# Shaping a nanobody against ribosomal protein bS6

The starting design was a nanobody that sat across the beta strands of bS6, a protein of the small ribosomal subunit, here from Pseudomonadota.

Target sequence: MPLYEHIFLARQDLTSQQVDELTAQFKGVIEAGGGTVSKAEYWGVKTLAYRIKKNRKAHFTLFNIDAPAPAVAEMERQMGLSEDVMRSLTIRVDALEDSPSVMMMKRDRDERRGDRRRDRDGFGEEAETVEDNA

Starting nanobody: EVQLVESGGGLVQPGGSLRLSCAASGFTSSAAWMSWVRQAPGKGLEWVATIMQVLGLIDYVDSVKGRFTISRDNAKKSLYLQMNSLRAEDTAVYYCARSDDASIGLAYRGQGTLVTVSS

Here is the predicted structure of the unmutated complex.
Amino acid sequence: MPLYEHIFLARQDLTSQQVDELTAQFKGVIEAGGGTVSKAEYWGVKTLAYRIKKNRKAHFTLFNIDAPAPAVAEMERQMGLSEDVMRSLTIRVDALEDSPSVMMMKRDRDERRGDRRRDRDGFGEEAETVEDNA
Amino acid sequence: EVQLVESGGGLVQPGGSLRLSCAASGFTSSAAWMSWVRQAPGKGLEWVATIMQVLGLIDYVDSVKGRFTISRDNAKKSLYLQMNSLRAEDTAVYYCARSDDASIGLAYRGQGTLVTVSS
Repeated sequence: MPLYEHIFLARQDLTSQQVDELTAQFKGVIEAGGGTVSKAEYWGVKTLAYRIKKNRKAHFTLFNIDAPAPAVAEMERQMGLSEDVMRSLTIRVDALEDSPSVMMMKRDRDERRGDRRRDRDGFGEEAETVEDNA
Repeated sequence: EVQLVESGGGLVQPGGSLRLSCAASGFTSSAAWMSWVRQAPGKGLEWVATIMQVLGLIDYVDSVKGRFTISRDNAKKSLYLQMNSLRAEDTAVYYCARSDDASIGLAYRGQGTLVTVSS
């Protein structure tokens, strides 16, 4: 079955609960199509290099997807209809990595900030080693 | 398989500058994002910067903001890190990574390029 990495951007003004609901919704679309989302990583709110639909920031979420192409196409179709998804990108890959992405090194540090009262620009780094665990 | 080759490291004095390069060879598919990570002697990996040009993201760890600039040349399939105002704590082996290598794994990581910042 084809393997994909997928990233979608949700508009900044969503709450974390609303982002969780979007994540669950689109994961459910893949599963209903006979696929699996083996990794779903919330990368937090990130500042964009340029505005997208007047937004300077977005919620970033990564999926690792093992699914038939029609399931991915349906998820993308529903994302295109959503007013909350600003942009997405799907790339077919040869292998999926189960280990957390490098972005989660930063995401783990930011997780205690449930409130989006300020920019989520970079931060320190108690360099928590995120090992490539087998 | 895709191989990533880092270059441009060296010995510099504090306040100096270096430009690191990362060339992708072999497999040439577009990656959704590319990153720089580093490992200081005796330390774990630290994320430094990420660029997702198609998605409009450029982000840095706080300790390098304003001093480092990540960029990508799609025609040359290369990733760059311009490092200015270098400090001793920037001493590390620097590695690049691609999105289709969703995490830093030894199988996809090159040898890295050593940056030493010392008087």

Every structure and outcome here reflects a computational prediction, and none was measured at the bench. Residues are numbered sequentially along each chain, without an antibody numbering scheme.

The nanobody's second binding loop, CDR2, supplied much of the interface. Its Met52, Leu55 and Leu57 covered a largely hydrophobic surface including target Ile7, Leu9, Phe60 and Leu89. Binder Gly56 formed a backbone-to-backbone hydrogen bond with target Ala49, and binder Asp59 made salt bridges to target Lys46 and Lys106. Trp33 in CDR1 lay against target Trp43, while framework Trp47 rested on the target's helical Val102 and Met103. CDR3 contributed little beyond Ile104, which also met target Val102.

Each round mutated the current lead, the best design so far, and was judged against it.

## Round 1: Asp59 to Lys and Asp100 to Asn

With Asp59 changed to Lys and Asp100 to Asn, the nanobody was predicted to bind worse, and no reliable pose emerged. Asp100 had only grazed the target, but Asp59 had paired with target Lys46 and Lys106. Another positive charge between those lysines probably caused repulsion, although the two mutations were not separated.

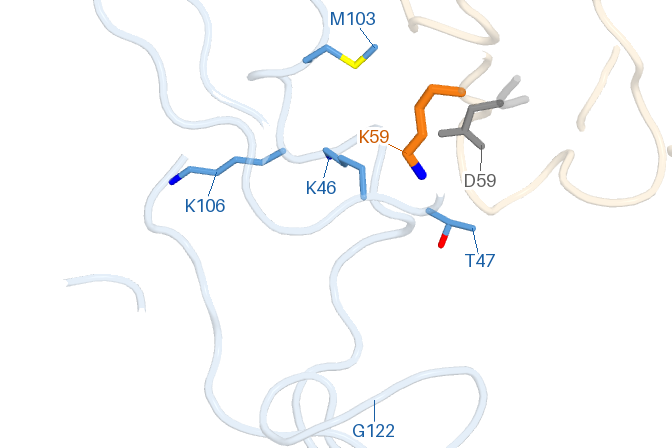
Binder Asp59 to Lys, with the old side chain in gray, the new one in orange, and target residues including Lys46, Met103 and Lys106 in blue. Here and below, any dashes link polar atoms that lie close in one sampled model; the discussion ignores those that don't recur across predictions.

## Round 2: Ser30 to Phe and Leu57 to Tyr

Mutating Ser30 to Phe and Leu57 to Tyr lowered predicted affinity. Ser30 had scarcely reached target Ile91, whereas Leu57 had nestled against target Lys46 and Phe60. An aromatic ring may have been too bulky at either site, but the variant could not be placed with confidence. The starting design remained the current lead.

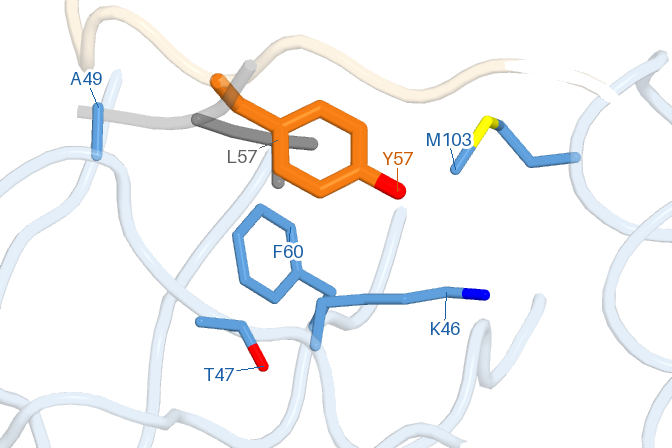
Binder Leu57 to Tyr beside target Lys46, Phe60 and Met103.

## Round 3: Gly56 to His and Asp101 to Thr

The modelled interface improved with Gly56 to His and Asp101 to Thr. His56 kept the backbone bond to target Ala49, added packing against target Leu48, Ile52 and Arg87, and hydrogen-bonded to Arg87 and the backbone of Tyr50. Thr101 settled against target Glu5, where Asp101 had made no lasting contact.

Filling space beside the target loop and removing a negative charge near a glutamate are both plausible reasons. The pose also shifted, rearranging contacts around binder Trp33 and Met52. Both mutations were carried forward.

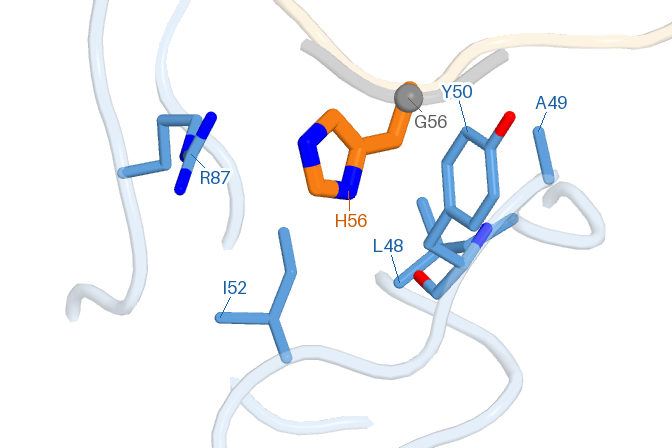
Binder Gly56 to His among target Leu48, Ala49, Tyr50, Ile52 and Arg87.

## Round 4: Ala102 to Gly and Ser103 to Arg

Ala102 to Gly with Ser103 to Arg was inferior by the score and was set aside. Gly102 retained a backbone hydrogen bond to target Glu5 but, lacking a methyl group, lost alanine's contact with target Ile7. Arg103 still lay against target Glu97, yet gave up serine's hydrogen bond to Glu5 and gained no salt bridge. Either loss could have mattered.

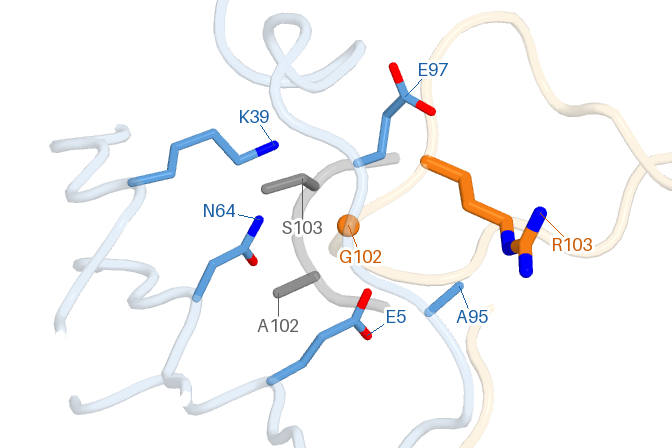
Binder Ala102 to Gly and Ser103 to Arg near target Glu5 and Glu97, with the old binder laid onto the new pose.

## Round 5: Leu55 to Tyr

Predicted affinity fell sharply when Leu55 alone was changed to Tyr. The leucine had fitted against Ile7, Arg87 and Leu89 on the target's strands, and the tyrosine variant had no dependable pose. This patch seemed to suit a compact aliphatic side chain much better than a long, hydroxyl-tipped ring.

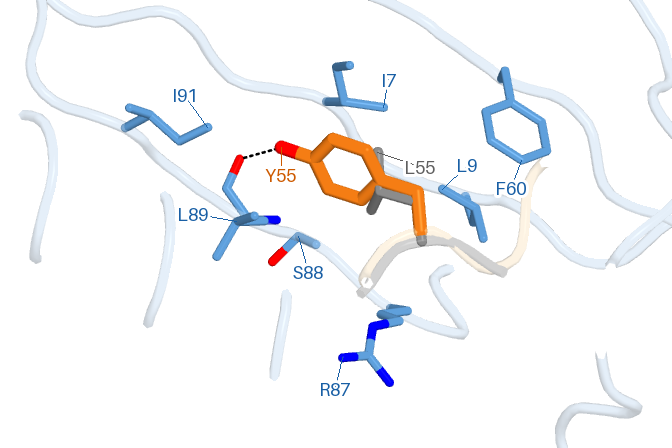
Binder Leu55 to Tyr facing target Ile7, Leu9, Arg87 and Leu89.

## Round 6: Leu55 to Tyr and Leu57 to Ile

Combining Leu55 to Tyr with Leu57 to Ile gave a design predicted to bind far worse. In the current lead, Leu57 touched target Lys46, Phe60 and Met103, but the new arrangement was too uncertain to read. Tyr55 had been enough for a large drop by itself, so this showed only that Ile57 did not rescue it.

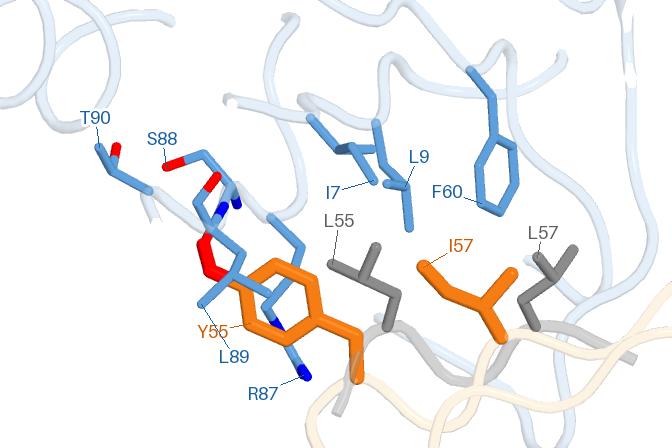
Binder Leu55 to Tyr and Leu57 to Ile, with target Ile7, Phe60, Arg87 and Leu89.

## Round 7: Leu57 to Thr and Ser103 to Arg

Leu57 to Thr and Ser103 to Arg together were expected to hurt badly, and left the binding geometry unresolved. Threonine is shorter and more polar than leucine, so it may have covered target Phe60 and Met103 poorly. The other mutation removed the serine that bonded to target Glu5 and may have shared the blame.

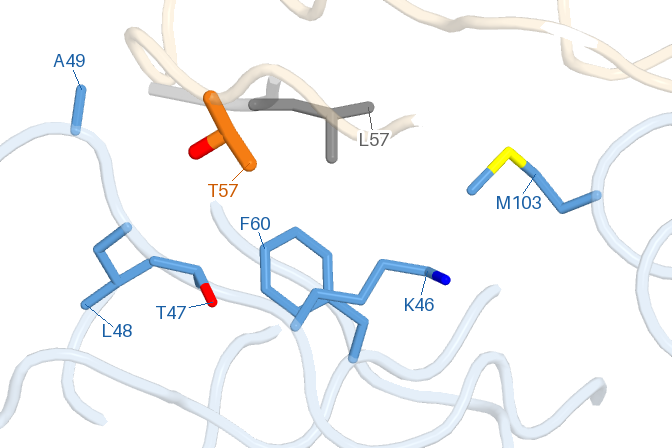
Binder Leu57 to Thr near target Lys46, Phe60 and Met103.

## Round 8: Leu57 to Ile and Ala102 to Tyr

The modelled interface deteriorated greatly with Leu57 to Ile and Ala102 to Tyr. Isoleucine branches closer to the backbone than leucine, which could have spoiled the fit against target Phe60. Tyrosine might have crowded the spot where Ala102 met target Glu5 and Ile7. Without a trustworthy pose, both ideas stayed conjecture.

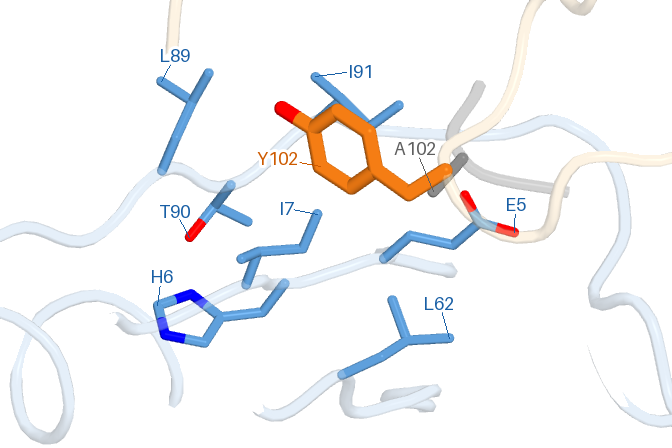
Binder Ala102 to Tyr beside target Glu5, Ile7, Leu62 and Ile91.

## Round 9: Leu55 to Thr

Changing Leu55 to Thr reduced predicted affinity, so the round 3 design stayed the current lead. No convincing placement was found for the variant. A small polar side chain probably could not replace leucine's hydrophobic contact with target Ile7 and Leu89. Alongside the tyrosine result, this suggested that both size and shape mattered here.

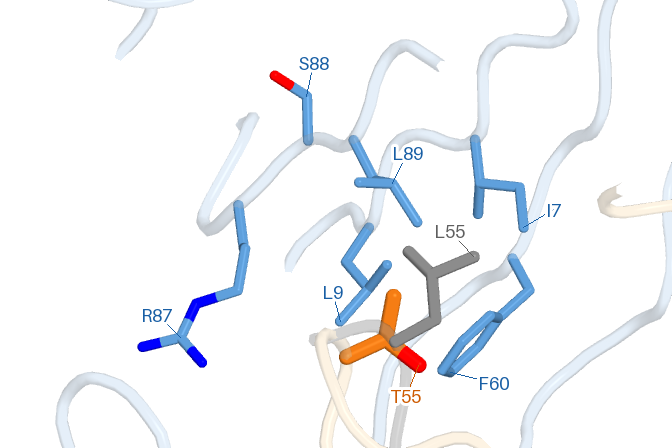
Binder Leu55 to Thr facing target Ile7, Leu9, Arg87 and Leu89.

## Round 10: Asp100 to Arg

With Asp100 changed to Arg, the nanobody was predicted to bind better and became the current lead. The aspartate had merely brushed target Ile91, while the longer arginine donated a hydrogen bond to the backbone of target Arg92. That reach may explain the gain, though the pose moved too. Binder Trp47 picked up target Met103, and binder Met52, His56 and Ile104 each lost some packing.

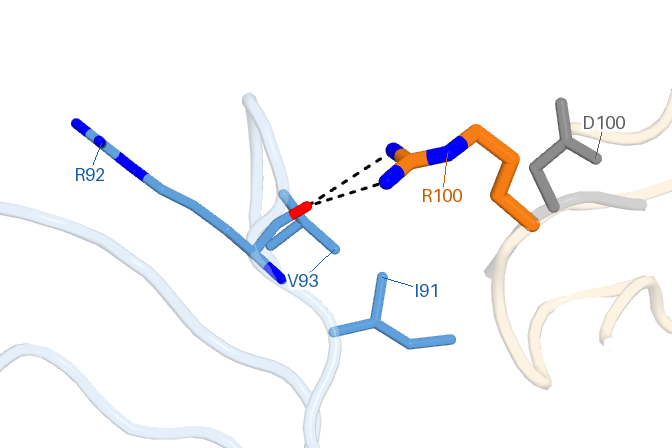
Binder Asp100 to Arg alongside target Ile91, Arg92 and Val93.

## Round 11: Gly105 to Arg

Gly105 to Arg raised predicted affinity and was kept. The glycine had no stable partner, but arginine formed a salt bridge with Glu97 in a target loop. Binder Ser103 gained a hydrogen bond to the same glutamate. A long, positively charged side chain appeared to help anchor CDR3 to this acidic site.

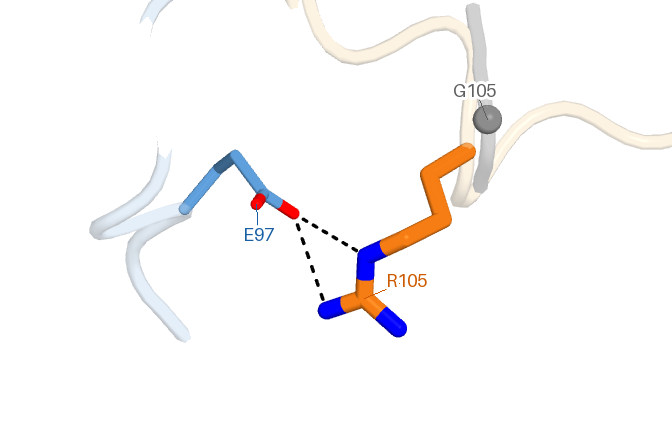
Binder Gly105 to Arg with target Glu97.

## Round 12: Val54 to Glu and Asp59 to Leu

The pairing of Val54 to Glu and Asp59 to Leu was expected to hurt binding and was dropped. Glu54 preserved the backbone hydrogen bond to target Arg87 and added contact with target Leu89. Leu59 still touched target Met103 but could not form the salt bridges to target Lys46 and Lys106. Their loss was the likelier cause, although binder Trp47 and Thr50 also slipped off Met103.

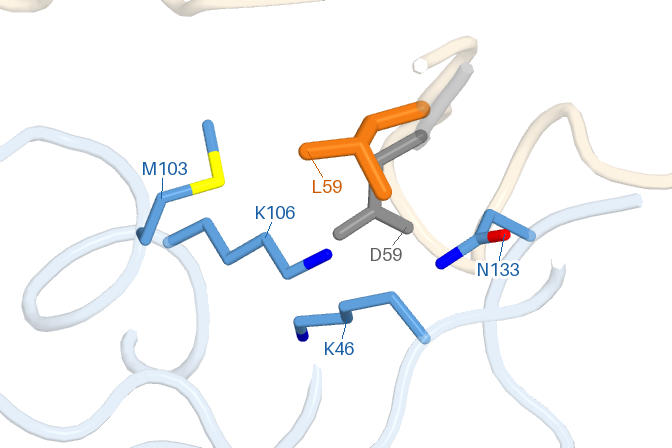
Binder Asp59 to Leu near target Lys46, Met103 and Lys106.

## Round 13: Trp33 to His and Ile58 to Tyr

Trp33 to His with Ile58 to Tyr was far inferior by the score. Tryptophan's broad ring had covered target Ile7 and Trp43, whereas the smaller histidine only skimmed target Leu89. Tyr58 lay against target Ala49, as Ile58 had. In the shifted pose, binder Arg100 also lost its bond to target Arg92. The contacts pointed toward the missing tryptophan, but neither mutation was tested alone.

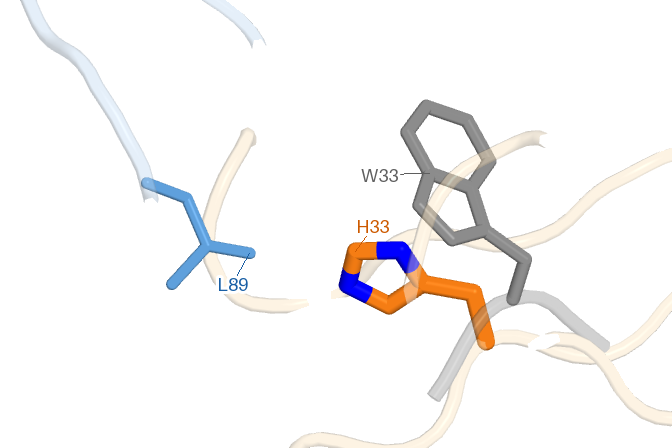
Binder Trp33 to His near target Leu89, with the old binder laid onto the new pose.

## Round 14: Asp59 to Glu

Asp59 to Glu left predicted affinity about the same. Despite a shift in pose, glutamate reproduced the salt bridges to target Lys46 and Lys106 and the contact with target Met103. Together with the lysine and leucine variants, this suggested that negative charge mattered more than exact length. The current lead kept Asp59.

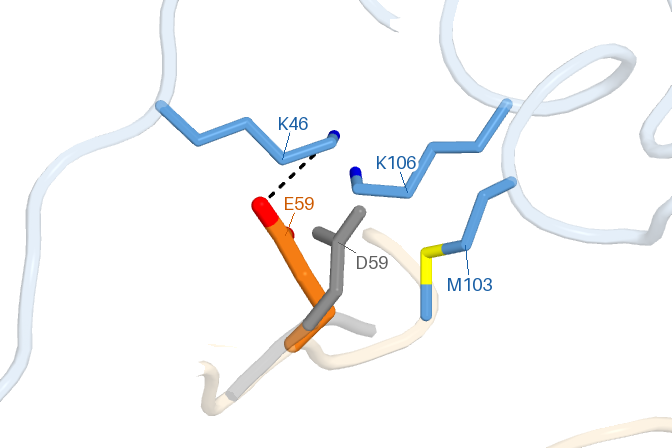
Binder Asp59 to Glu with target Lys46, Met103 and Lys106.

## Round 15: Gln53 to Glu and His56 to Ala

Gln53 to Glu and His56 to Ala improved the modelled interface, and both entered the current lead. Ala56 gave up histidine's hydrogen bonds to target Tyr50 and Arg87, yet kept the backbone bond to Ala49 and the packing against Leu48, Tyr50 and Ile52. Unlike Gln53, which had no consistent contact, Glu53 made a backbone hydrogen bond to target Tyr50. Binder Val54 did too, and binder Leu55 reached target Leu9.

The smaller alanine may have let CDR2 settle differently against the target loop, though the glutamate could also have driven the change.

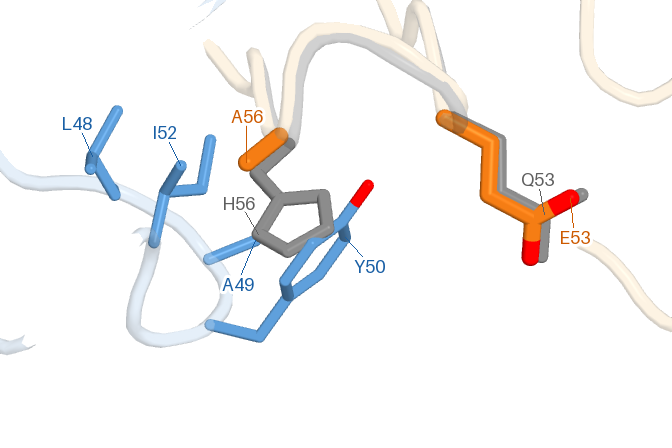
Binder His56 to Ala and Gln53 to Glu beside target Leu48, Ala49, Tyr50 and Ile52, with the old binder laid onto the new pose.

## Round 16: Ala56 to Trp and Leu57 to Val

After Ala56 to Trp and Leu57 to Val, predicted affinity fell steeply. Trp56 held the backbone bond to target Ala49 but lost target Leu48, and the shorter Val57 no longer reached target Lys46. The backbone bonds from binder Glu53 and Val54 to target Tyr50 also disappeared. Tryptophan's bulk may have displaced the loop, with valine's reduced reach possibly adding to the cost.

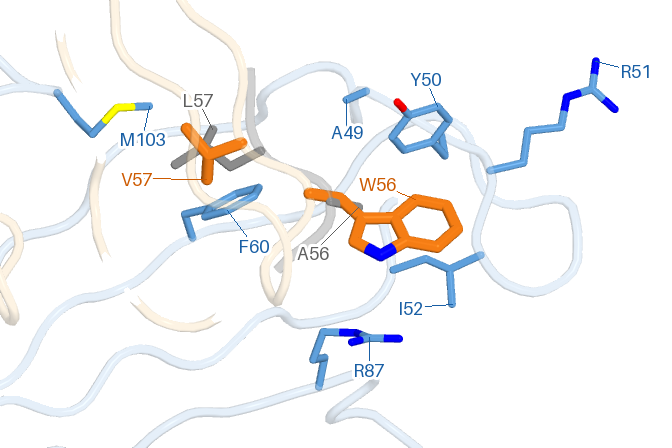
Binder Ala56 to Trp and Leu57 to Val among target Ala49, Tyr50, Ile52, Phe60 and Met103.

## Round 17: Leu55 to Trp

The Leu55 to Trp variant was predicted to bind much worse and was not kept. Tryptophan retained leucine's contacts with target Ile7 and Leu9 and added Arg87 and Leu89, but the pose moved and binder Val54 lost its backbone bond to target Tyr50. These contacts did not fully explain so large a drop. As with tyrosine, the ring may have been a poor fit for the space.

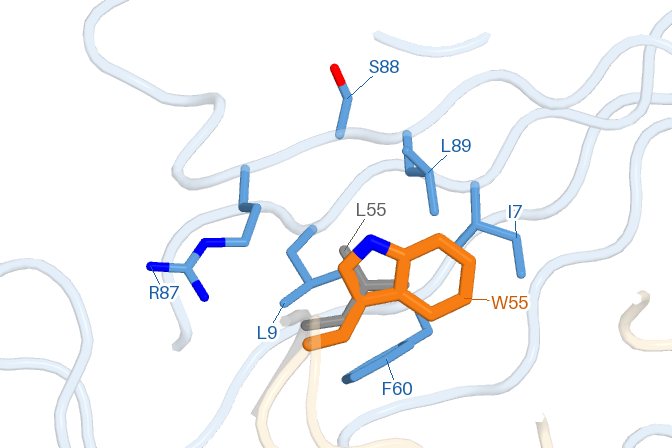
Binder Leu55 to Trp facing target Ile7, Leu9, Arg87 and Leu89.

## The best design and what bS6 asks of a binder

The round 15 design finished best overall and was predicted to bind far better than the start, with a confidently modelled interface. Its net mutations were Gln53 to Glu, Gly56 to Ala, Asp100 to Arg, Asp101 to Thr and Gly105 to Arg.

Final nanobody: EVQLVESGGGLVQPGGSLRLSCAASGFTSSAAWMSWVRQAPGKGLEWVATIMEVLALIDYVDSVKGRFTISRDNAKKSLYLQMNSLRAEDTAVYYCARSRTASIRLAYRGQGTLVTVSS

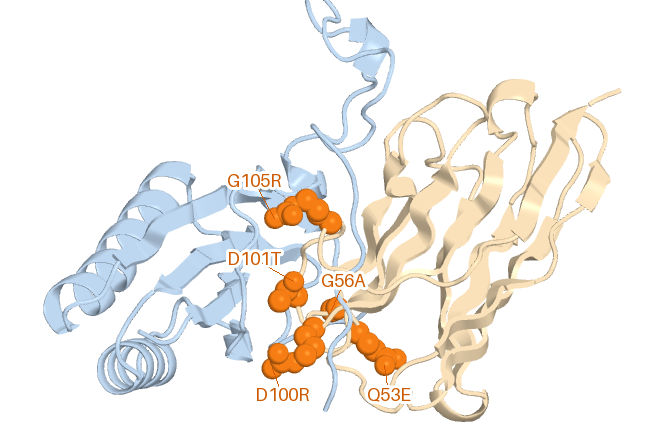
The whole final complex, with the target in pale blue, the binder in pale orange and the side chains that differ from the start as orange spheres.

The predictions favor a closely fitted hydrophobic center: binder Leu55 on target Ile7 and Leu9, binder Leu57 on target Phe60 and Met103, and binder Trp33 on target Ile7 and Trp43. The evidence is firmest for Leu55, where aromatic rings and a small polar residue all fared worse alone. Leu57 and Trp33 were changed only in pairs, and framework Trp47, which covered the target's helical patch, was never varied.

Around that center, they favor backbone hydrogen bonds from CDR2 to target Ala49, Tyr50 and Arg87, with alanine sufficient at binder position 56. They also favor an acidic residue at binder position 59 for target Lys46 and Lys106, and arginines at 100 and 105 to reach the target's Arg92 backbone and Glu97. Between those arginines, the small Thr101, Ala102 and Ser103 suit the surface around target Glu5 and Glu97.

The predictions argue against swapping either CDR2 leucine, removing the negative charge at 59, or adding bulk that may disturb the backbone pairing, even when a larger side chain touches more of the target.